Nanobody edits against a plant autophagy-related protein

The target is an autophagy-related protein from Mesangiospermae, possibly a single domain of it: MAKSSFKLEHPLERRQAEAARIREKYPDRIPVIVEKAERSDIPDIDKKKYLVPADLTVGQFVYVVRKRIKLSAEKAIFIFVKNTLPSTAAMMSAIYEESKDEDGFLYMTYSGENTFGSM

The starting nanobody, numbered sequentially along its chain: QVQLQESGGGLEQPGGSLRLSCATSGVISGMLLTGWYRQAPGKQRELVATFNSDGNPTYADFVEGRFTISRDNAKNTVYLQMNGLRPEDTAVYYCHALIYSKGREHIESYWGQGTQVTVSS

Here is the predicted structure of the unmutated complex.
């Protein structure tokens, strides 16, 4: 059972208001919450909230996350949306429209393992 | 503000070479990626090569070792050396930069105006 710490720390109404504010002020940005998968032995990320360009690919965003957690080039990272591994060629805007949360954020979980929720 | 200006495009014969340049001006602190994309008529824009802030290049499969991306930090310029040109390389080539802004919460995408590369016999 995977739970978002961002959702635990912030009530739905506050999250909805924030996502709406971002979309109104920056209509060409995708609001993304990035969190580490439970039990993954990969480094923690220091900032969870990102506003990304709509034309960014998933693969480019994976590089952003790698750089943020200072992951060395030889180590694997996988980023999941709703427990599914999206194509690295997919545009973040397409993923957002398909998989955004009810609060208006796109939630992504990163792991060093190819299987979401692995021990 | 960041501005990107491409140059070096032109007409070439199959097997020929061109060197594209992308000069960057403005505040470039927080640079994450720079790279080259291309768009042929009737096709979607596609990645050609990237150069991350750590100095590591990445290439699309179709490059097949023919192109080399490089950087001159003193001139804030990124280059694409294109060798072994083929007719299918004909496209507008765009320079792209991905940069942090606003306390590193925003990720900004900047594009140049493009430079035409035409390869024909």
């Amino acid at each position: 059972m995977a739970k978002s710490s961002f959702k635990l720390e912030h009530p739905l109404e506050r999250r909805q208001a924030e996502a709406a504010r971002i979309r109104e002020k920056y209509p060409d940005r995708i609001p993304v919450i990035v969190e580490k998968a439970e039990r993954s032995d990969i480094p923690d990320i220091d900032k969870k909230k990102y506003l990304v360009p709509a034309d960014l690919t998933v693969g480019q965003f994976v590089y952003v996350v790698r750089k943020r957690i200072k992951l060395s080039a030889e180590k694997a990272i996988f980023i999941f949306v709703k427990n599914t591994l999206p194509s690295t060629a997919a545009m973040m805007s397409a993923i957002y429209e398909e998989s955004k949360d009810e609060d208006g954020f796109l939630y992504m979980t990163y792991s060093g393992e190819n299987t979401f929720g692995s021990m | 503000q960041v501005q990107l200006q491409e140059s070096g495009g032109g007409l070439e014969q199959p097997g020929g070479s061109l060197r594209l340049s992308c000069a960057t001006s403005g505040v470039i602190s927080g640079m994450l990626l720079t790279g080259w994309y291309r768009q042929a008529p009737g096709k979607q824009r596609e990645l050609v090569a990237t150069f991350n802030s750590d100095g590591n290049p990445t290439y699309a499969d179709f490059v097949e070792g023919r192109f080399t991306i490089s950087r001159d930090n003193a001139k804030n310029t990124v280059y694409l050396q294109m060798n072994g040109l083929r007719p299918e390389d004909t496209a507008v080539y765009y320079c792209h930069a991905l940069i942090y802004s606003k306390g590193r919460e925003h990720i900004e995408s900047y594009w140049g105006q493009g430079t035409q590369v035409t390869v024909s016999s």

All structures and binding effects described here are computed, and only experiments could confirm them.

The first variant is K102W/E105L, both in the nanobody's CDR3. Lys102 has no steady contact with the target, while Glu105 makes a main-chain hydrogen bond with the main chain of target Leu51. The variant ranks lower and has no reliable bound pose, so the starting design remains the template. Two charged loop residues become hydrophobic at once, which may change the loop's preferred shape.

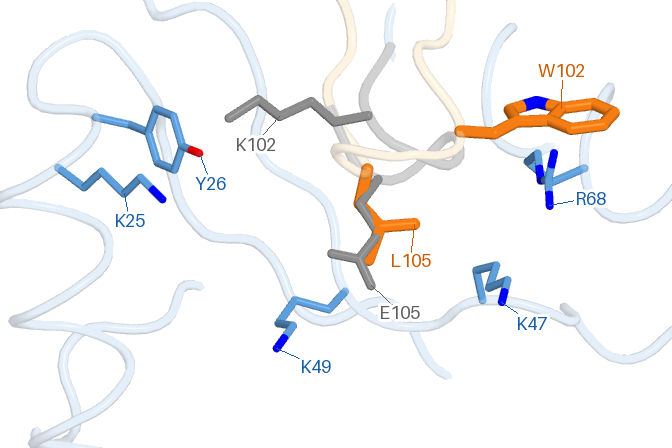
E105L and K102W near target Lys25, Tyr26, Lys47, Lys49 and Arg68, with old side chains gray, new ones orange and target residues blue. Throughout, dashed lines are the polar contacts of just the one model drawn; the text follows the consensus of the predictions, so the two can differ.

L98H/I107P/S109A also lies within CDR3. Leu98 rests on target Leu56, Ser109 on Pro53, and Ile107 pairs its backbone with Leu51 while its side chain meets Val52, Pro53 and Val64. Predicted binding is reduced, and the model cannot place the nanobody with confidence. Proline is the natural suspect, since it has no amide hydrogen to offer a strand, but the other edits may contribute.

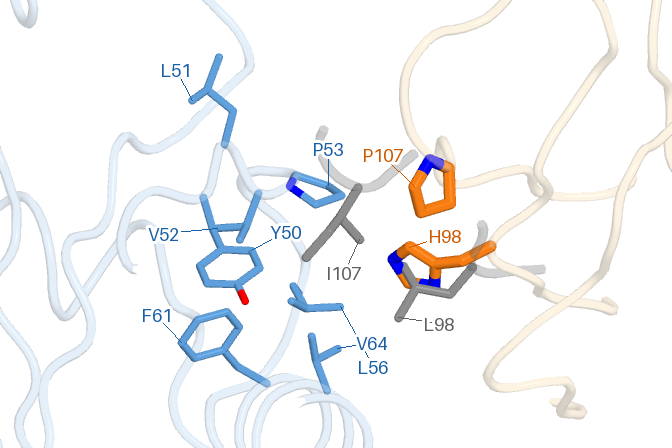
I107P and L98H laid onto the template's pose, with target Leu51, Val52, Pro53, Leu56 and Val64.

In L33A/E105N/H106D, the edits fall on CDR1 Leu33, which lies against target Gln60 and Tyr63, on the backbone-paired Glu105, and on His106, which contacts target Tyr26 and Leu51. This variant is predicted to bind more weakly, with no dependable pose. Trimming leucine to alanine plausibly removes packing against the target's helix, though the three effects cannot be separated.

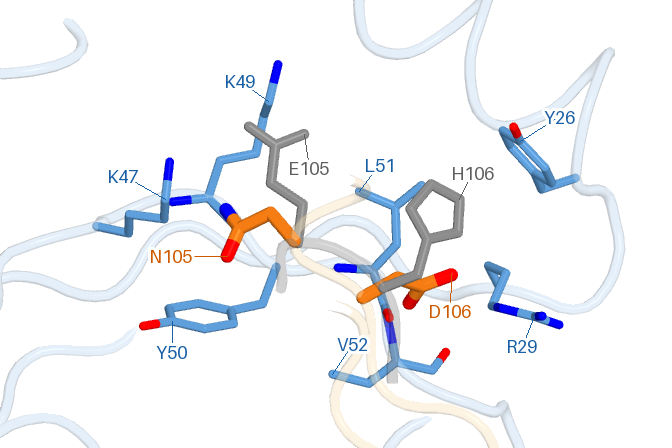
E105N and H106D laid onto the template's pose, with target Tyr26, Arg29, Lys49 and Leu51.

D54F/Y100E/E105Y combines another edit at Glu105 with two at the margins. CDR2 Asp54 only grazes target Tyr63 and Lys67, and CDR3 Tyr100 brushes Tyr50, Val64 and Arg68. It ranks lower, and its placement is uncertain. Light contacts need not be dispensable: an acid near a lysine and a ring near a tyrosine are both reasonable matches, and both are given up here.

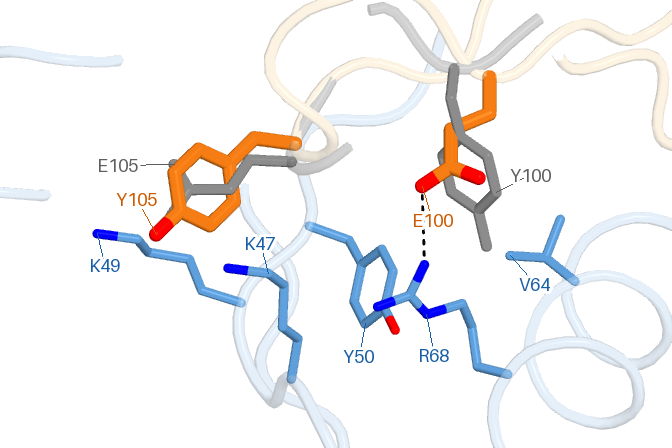
E105Y and Y100E with target Lys47, Lys49, Tyr50, Val64 and Arg68.

E105L/H106I puts aliphatic side chains on two neighbors that both meet target Leu51, Glu105 through its backbone and His106 by packing. Predicted binding is reduced, and no convincing complex emerges. This edge of the target carries lysines and arginines, so an oily pair may suit it less well than a polar pair that includes an acid.

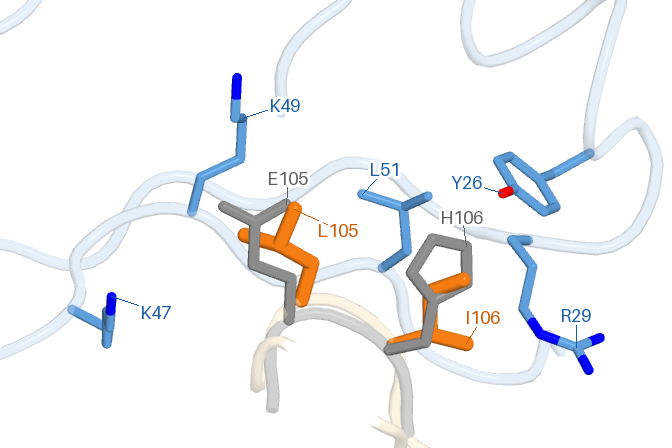
E105L and H106I with target Tyr26, Arg29, Lys47, Lys49 and Leu51.

N52L/S109W changes CDR2 Asn52, which sits against target Tyr63, and Ser109, which sits against Pro53. The variant ranks lower and lacks a trustworthy pose. Tryptophan often stacks well on proline, but it may be too large for a place that held serine.

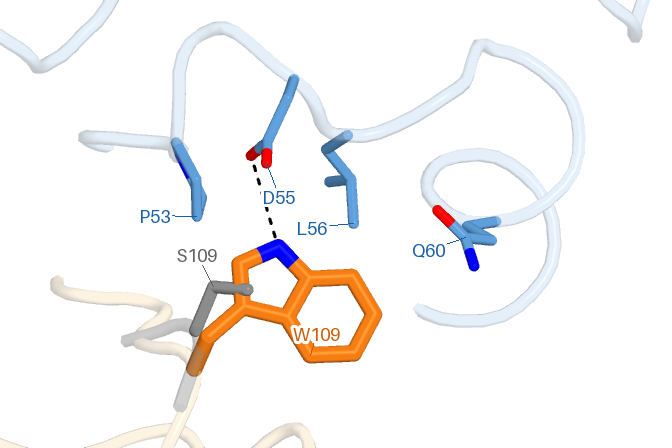
S109W with target Pro53, Asp55, Leu56 and Gln60.

N52I/E105Y/S109A revisits those two positions, facing target Tyr63 and Pro53, together with Glu105 beside Leu51. It is predicted to bind more weakly, and the pose is unresolved. Alanine cannot crowd position 109, so bulk there is no explanation this time. All three edits make the surface less polar, which may be the cost.

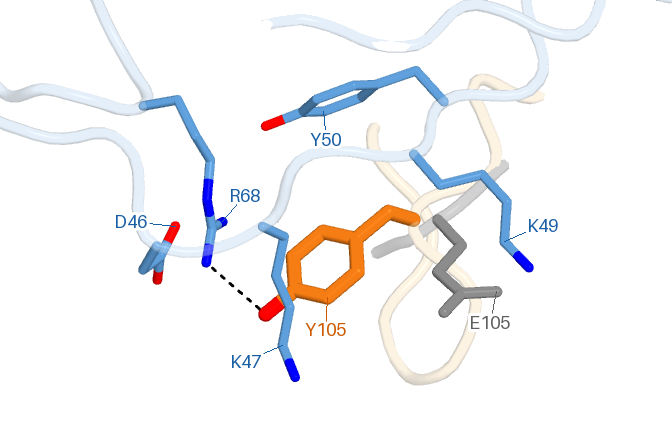
E105Y with target Asp46, Lys47, Lys49, Tyr50 and Arg68.

L32R/I107H replaces CDR1 Leu32, in glancing contact with target Tyr63, Val64 and Lys67, and Ile107, which lies on Val52, Pro53 and Val64. Predicted binding is reduced, with no well-defined docking. Arginine would bring positive charge toward Lys67, and histidine would put a polar ring on a nonpolar patch. Either could be responsible.

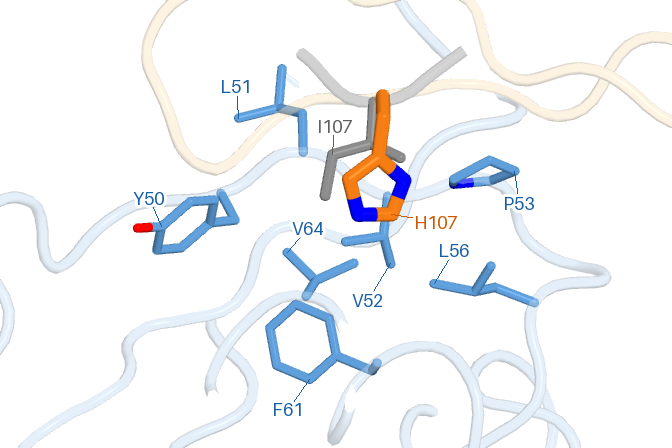
I107H laid onto the template's pose, with target Leu51, Val52, Pro53, Phe61 and Val64.

L33N/N52F/K102S alters two residues that touch target Tyr63, Leu33 and Asn52, along with Lys102, which has no regular partner. This variant ranks lower, and the model settles on no firm arrangement. A new phenylalanine might be expected to make up for the lost leucine, but perhaps it does not fit beside the tyrosine.

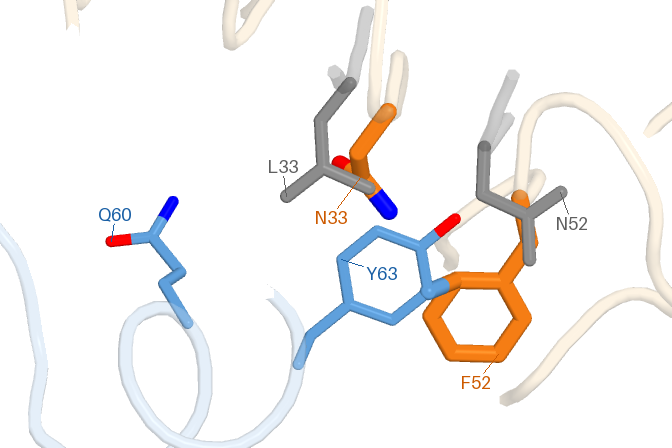
N52F and L33N with target Gln60 and Tyr63.

K102R/H106D makes a conservative swap at Lys102, which stays clear of the target, and puts an acid in place of His106, which rests on target Tyr26 and Leu51. It is predicted to bind more weakly, without a credible pose. Losing the histidine ring may matter in this template, but the contacts give no clear explanation.

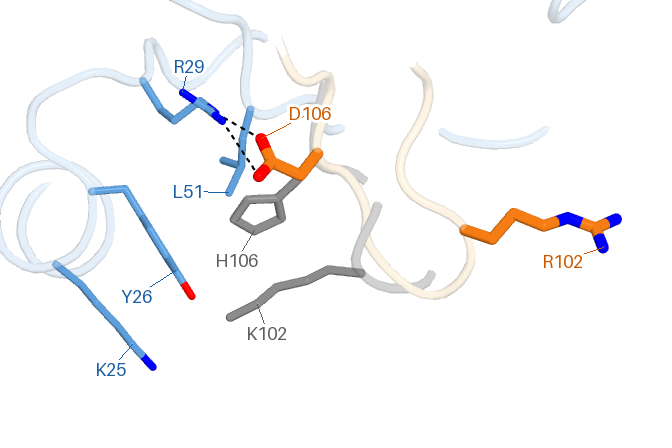
H106D and K102R with target Lys25, Tyr26, Arg29 and Leu51.

N52T/D54K is confined to CDR2, where Asn52 contacts target Tyr63 and Asp54 lightly touches Tyr63 and Lys67. The variant ranks lower and cannot be positioned reliably. The charge reversal is the likelier culprit, because it would bring a lysine up to the target's Lys67.

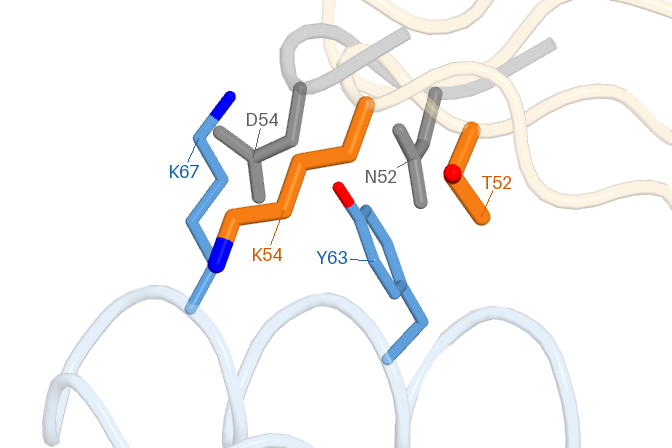
D54K and N52T with target Tyr63 and Lys67.

M31R/S109F changes CDR1 Met31, which makes no lasting contact, and Ser109, next to target Pro53. Predicted binding is reduced and the binding mode is unclear, so the starting design is still the template. As with tryptophan, a ring at 109 may be too bulky, and an added arginine may sit poorly with this basic face of the target.

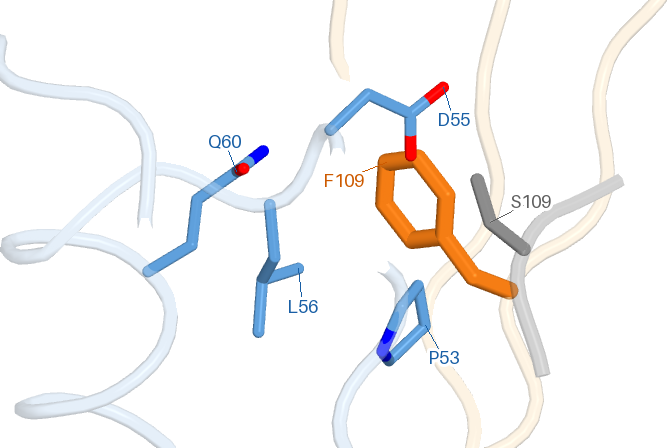
S109F with target Pro53, Asp55, Leu56 and Gln60.

N52T/I107L edits Asn52, against target Tyr63, and Ile107, which pairs with Leu51 and covers Val52, Pro53 and Val64. The variant ranks much higher and becomes the template. Thr52 keeps the contact with Tyr63. Leu107 keeps the backbone pairing, packs against Pro53, Phe61 and Val64, and gains a hydrogen bond from its main chain to target Arg29. The nanobody's framework engages further too, with Tyr37 bonding to the backbone of target Asp55 and Leu47 resting on Thr57 and Gln60. Leucine branches farther from the backbone than isoleucine, which may let it sit deeper in the nonpolar patch between the target's strand and helix. Neither edit is tested alone, so they share the credit, but N52T is evidently tolerable, which strengthens the case against D54K.

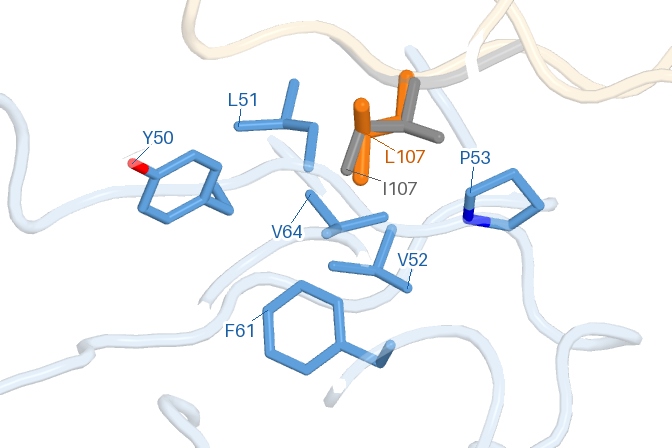
I107L with target Tyr50, Leu51, Val52, Pro53, Phe61 and Val64.

Y100W/H106D/S109D is built on this new template, where Tyr100 lies against target Arg68, His106 against Tyr26 and Leu51, and Ser109 against Pro53. It is predicted to bind more tightly, and all three edits are carried forward. Trp100 spreads across target Lys47, Tyr50 and Arg68. Asp106 contacts Tyr50 and Leu51 and hydrogen-bonds to the Leu51 backbone, while Asp109 stays on Pro53 and forms a salt bridge with Arg29. Elsewhere, nanobody Leu32 settles on target Lys67 and Arg104 no longer lies near the like-charged Arg68, although Leu47 loses its contact with Gln60. A broader ring and two acids plausibly complement this basic surface. H106D appeared earlier in two lower-ranking variants, so its value may depend on the surrounding residues, or its companions may carry it here.

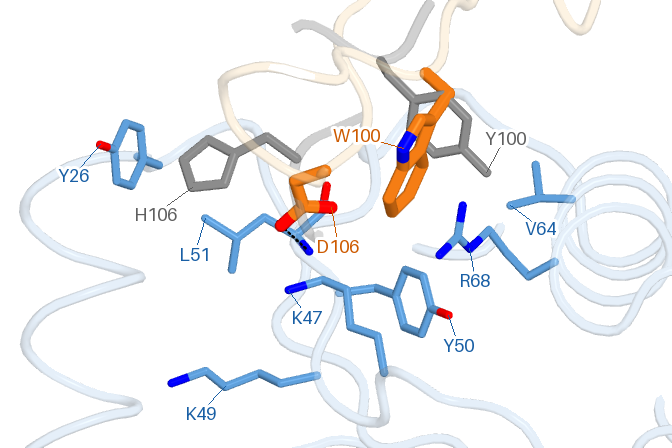
H106D and Y100W with target Tyr26, Lys47, Tyr50, Leu51 and Arg68.

L32W/L107G enlarges Leu32, now lying on target Lys67, and removes the side chain of Leu107, which in this template packs against Val52, Pro53 and Val64 while its backbone bonds to Arg29. Predicted binding is sharply reduced, and no stable pose is found. Glycine would leave the nonpolar patch uncovered and loosen the loop, probably enough to explain the loss, though the tryptophan may add to it.

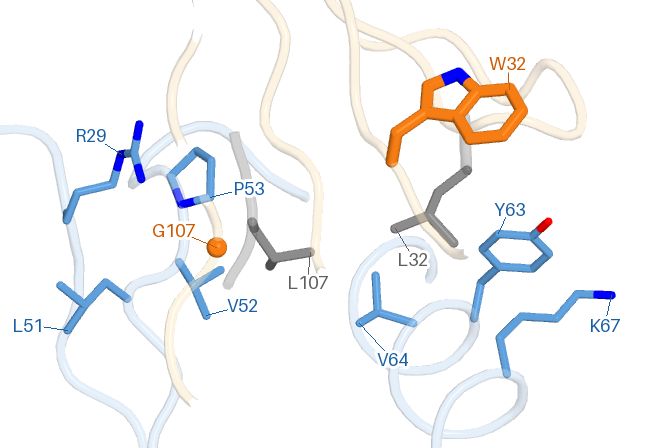
L107G and L32W with target Arg29, Val52, Pro53, Tyr63, Val64 and Lys67.

L32S/L98D/D109Y replaces Leu32 on target Lys67, Leu98 on Pro53 and Leu56, and Asp109, the salt-bridge partner of Arg29. This variant ranks far lower, with its placement in doubt. Tyrosine cannot keep the ion pair, and aspartate at 98 would press a charge against nonpolar residues. Acids seem useful only where the target offers them a partner.

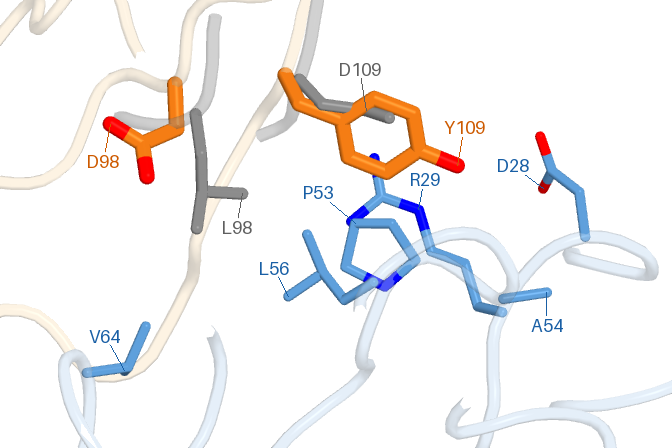
D109Y and L98D laid onto the template's pose, with target Asp28, Arg29, Pro53 and Leu56.

L98M/R104T/L107M swaps methionine for the two leucines that flank target Pro53, Leu98 reaching Leu56 and Leu107 reaching Val52 and Val64, and also changes Arg104, which now has no steady contact. It is predicted to bind much more weakly and yields no confident complex, so the template stands. Methionine is hydrophobic but unbranched and more flexible, which suggests that shape matters here as well as oiliness. An effect of R104T on the loop cannot be excluded.

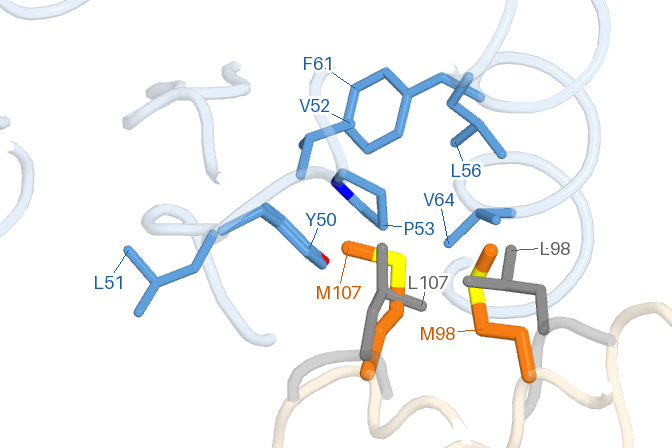
L107M and L98M with target Leu51, Val52, Pro53, Leu56, Phe61 and Val64.

The best design is therefore N52T/Y100W/H106D/I107L/S109D, which ranks far above the start and has a confidently predicted interface: QVQLQESGGGLEQPGGSLRLSCATSGVISGMLLTGWYRQAPGKQRELVATFTSDGNPTYADFVEGRFTISRDNAKNTVYLQMNGLRPEDTAVYYCHALIWSKGREDLEDYWGQGTQVTVSS

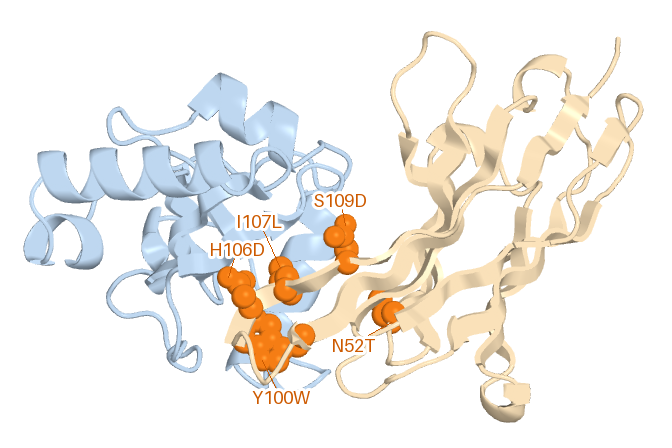
The whole final complex, with the target pale blue, the nanobody pale orange and the side chains that differ from the start as orange spheres.

The predictions favor a binder whose CDR3 runs along the target's Tyr50 to Pro53 strand, with leucines at 107 and 98 covering target Val52, Pro53, Leu56 and Val64. Around that core they favor complements to the target's basic residues: tryptophan at 100 against Lys47, Tyr50 and Arg68, and aspartates at 109 and 54 paired with Arg29 and Lys67. Asp106 bonds to the backbone of target Leu51, and Glu105 is best kept, as every variant that replaces it ranks lower.

Against the target's helix, the preferred set is nanobody Leu32 and Leu33 with a small polar residue at 52, meeting Gln60, Tyr63 and Lys67, and supported by hydrogen bonds from Thr50 and Ser53. The framework also contributes, with Tyr37, Arg45 and Trp111 around target Asp55 and Leu47 on Thr57.

The predictions argue against proline, glycine, histidine or methionine at 107, replacing the leucines at 32, 33 or 98, large hydrophobic residues at 52, rings at 109, and positive charge facing target Lys67. Because every variant combines edits, these are trends across combinations, and no single substitution is established on its own.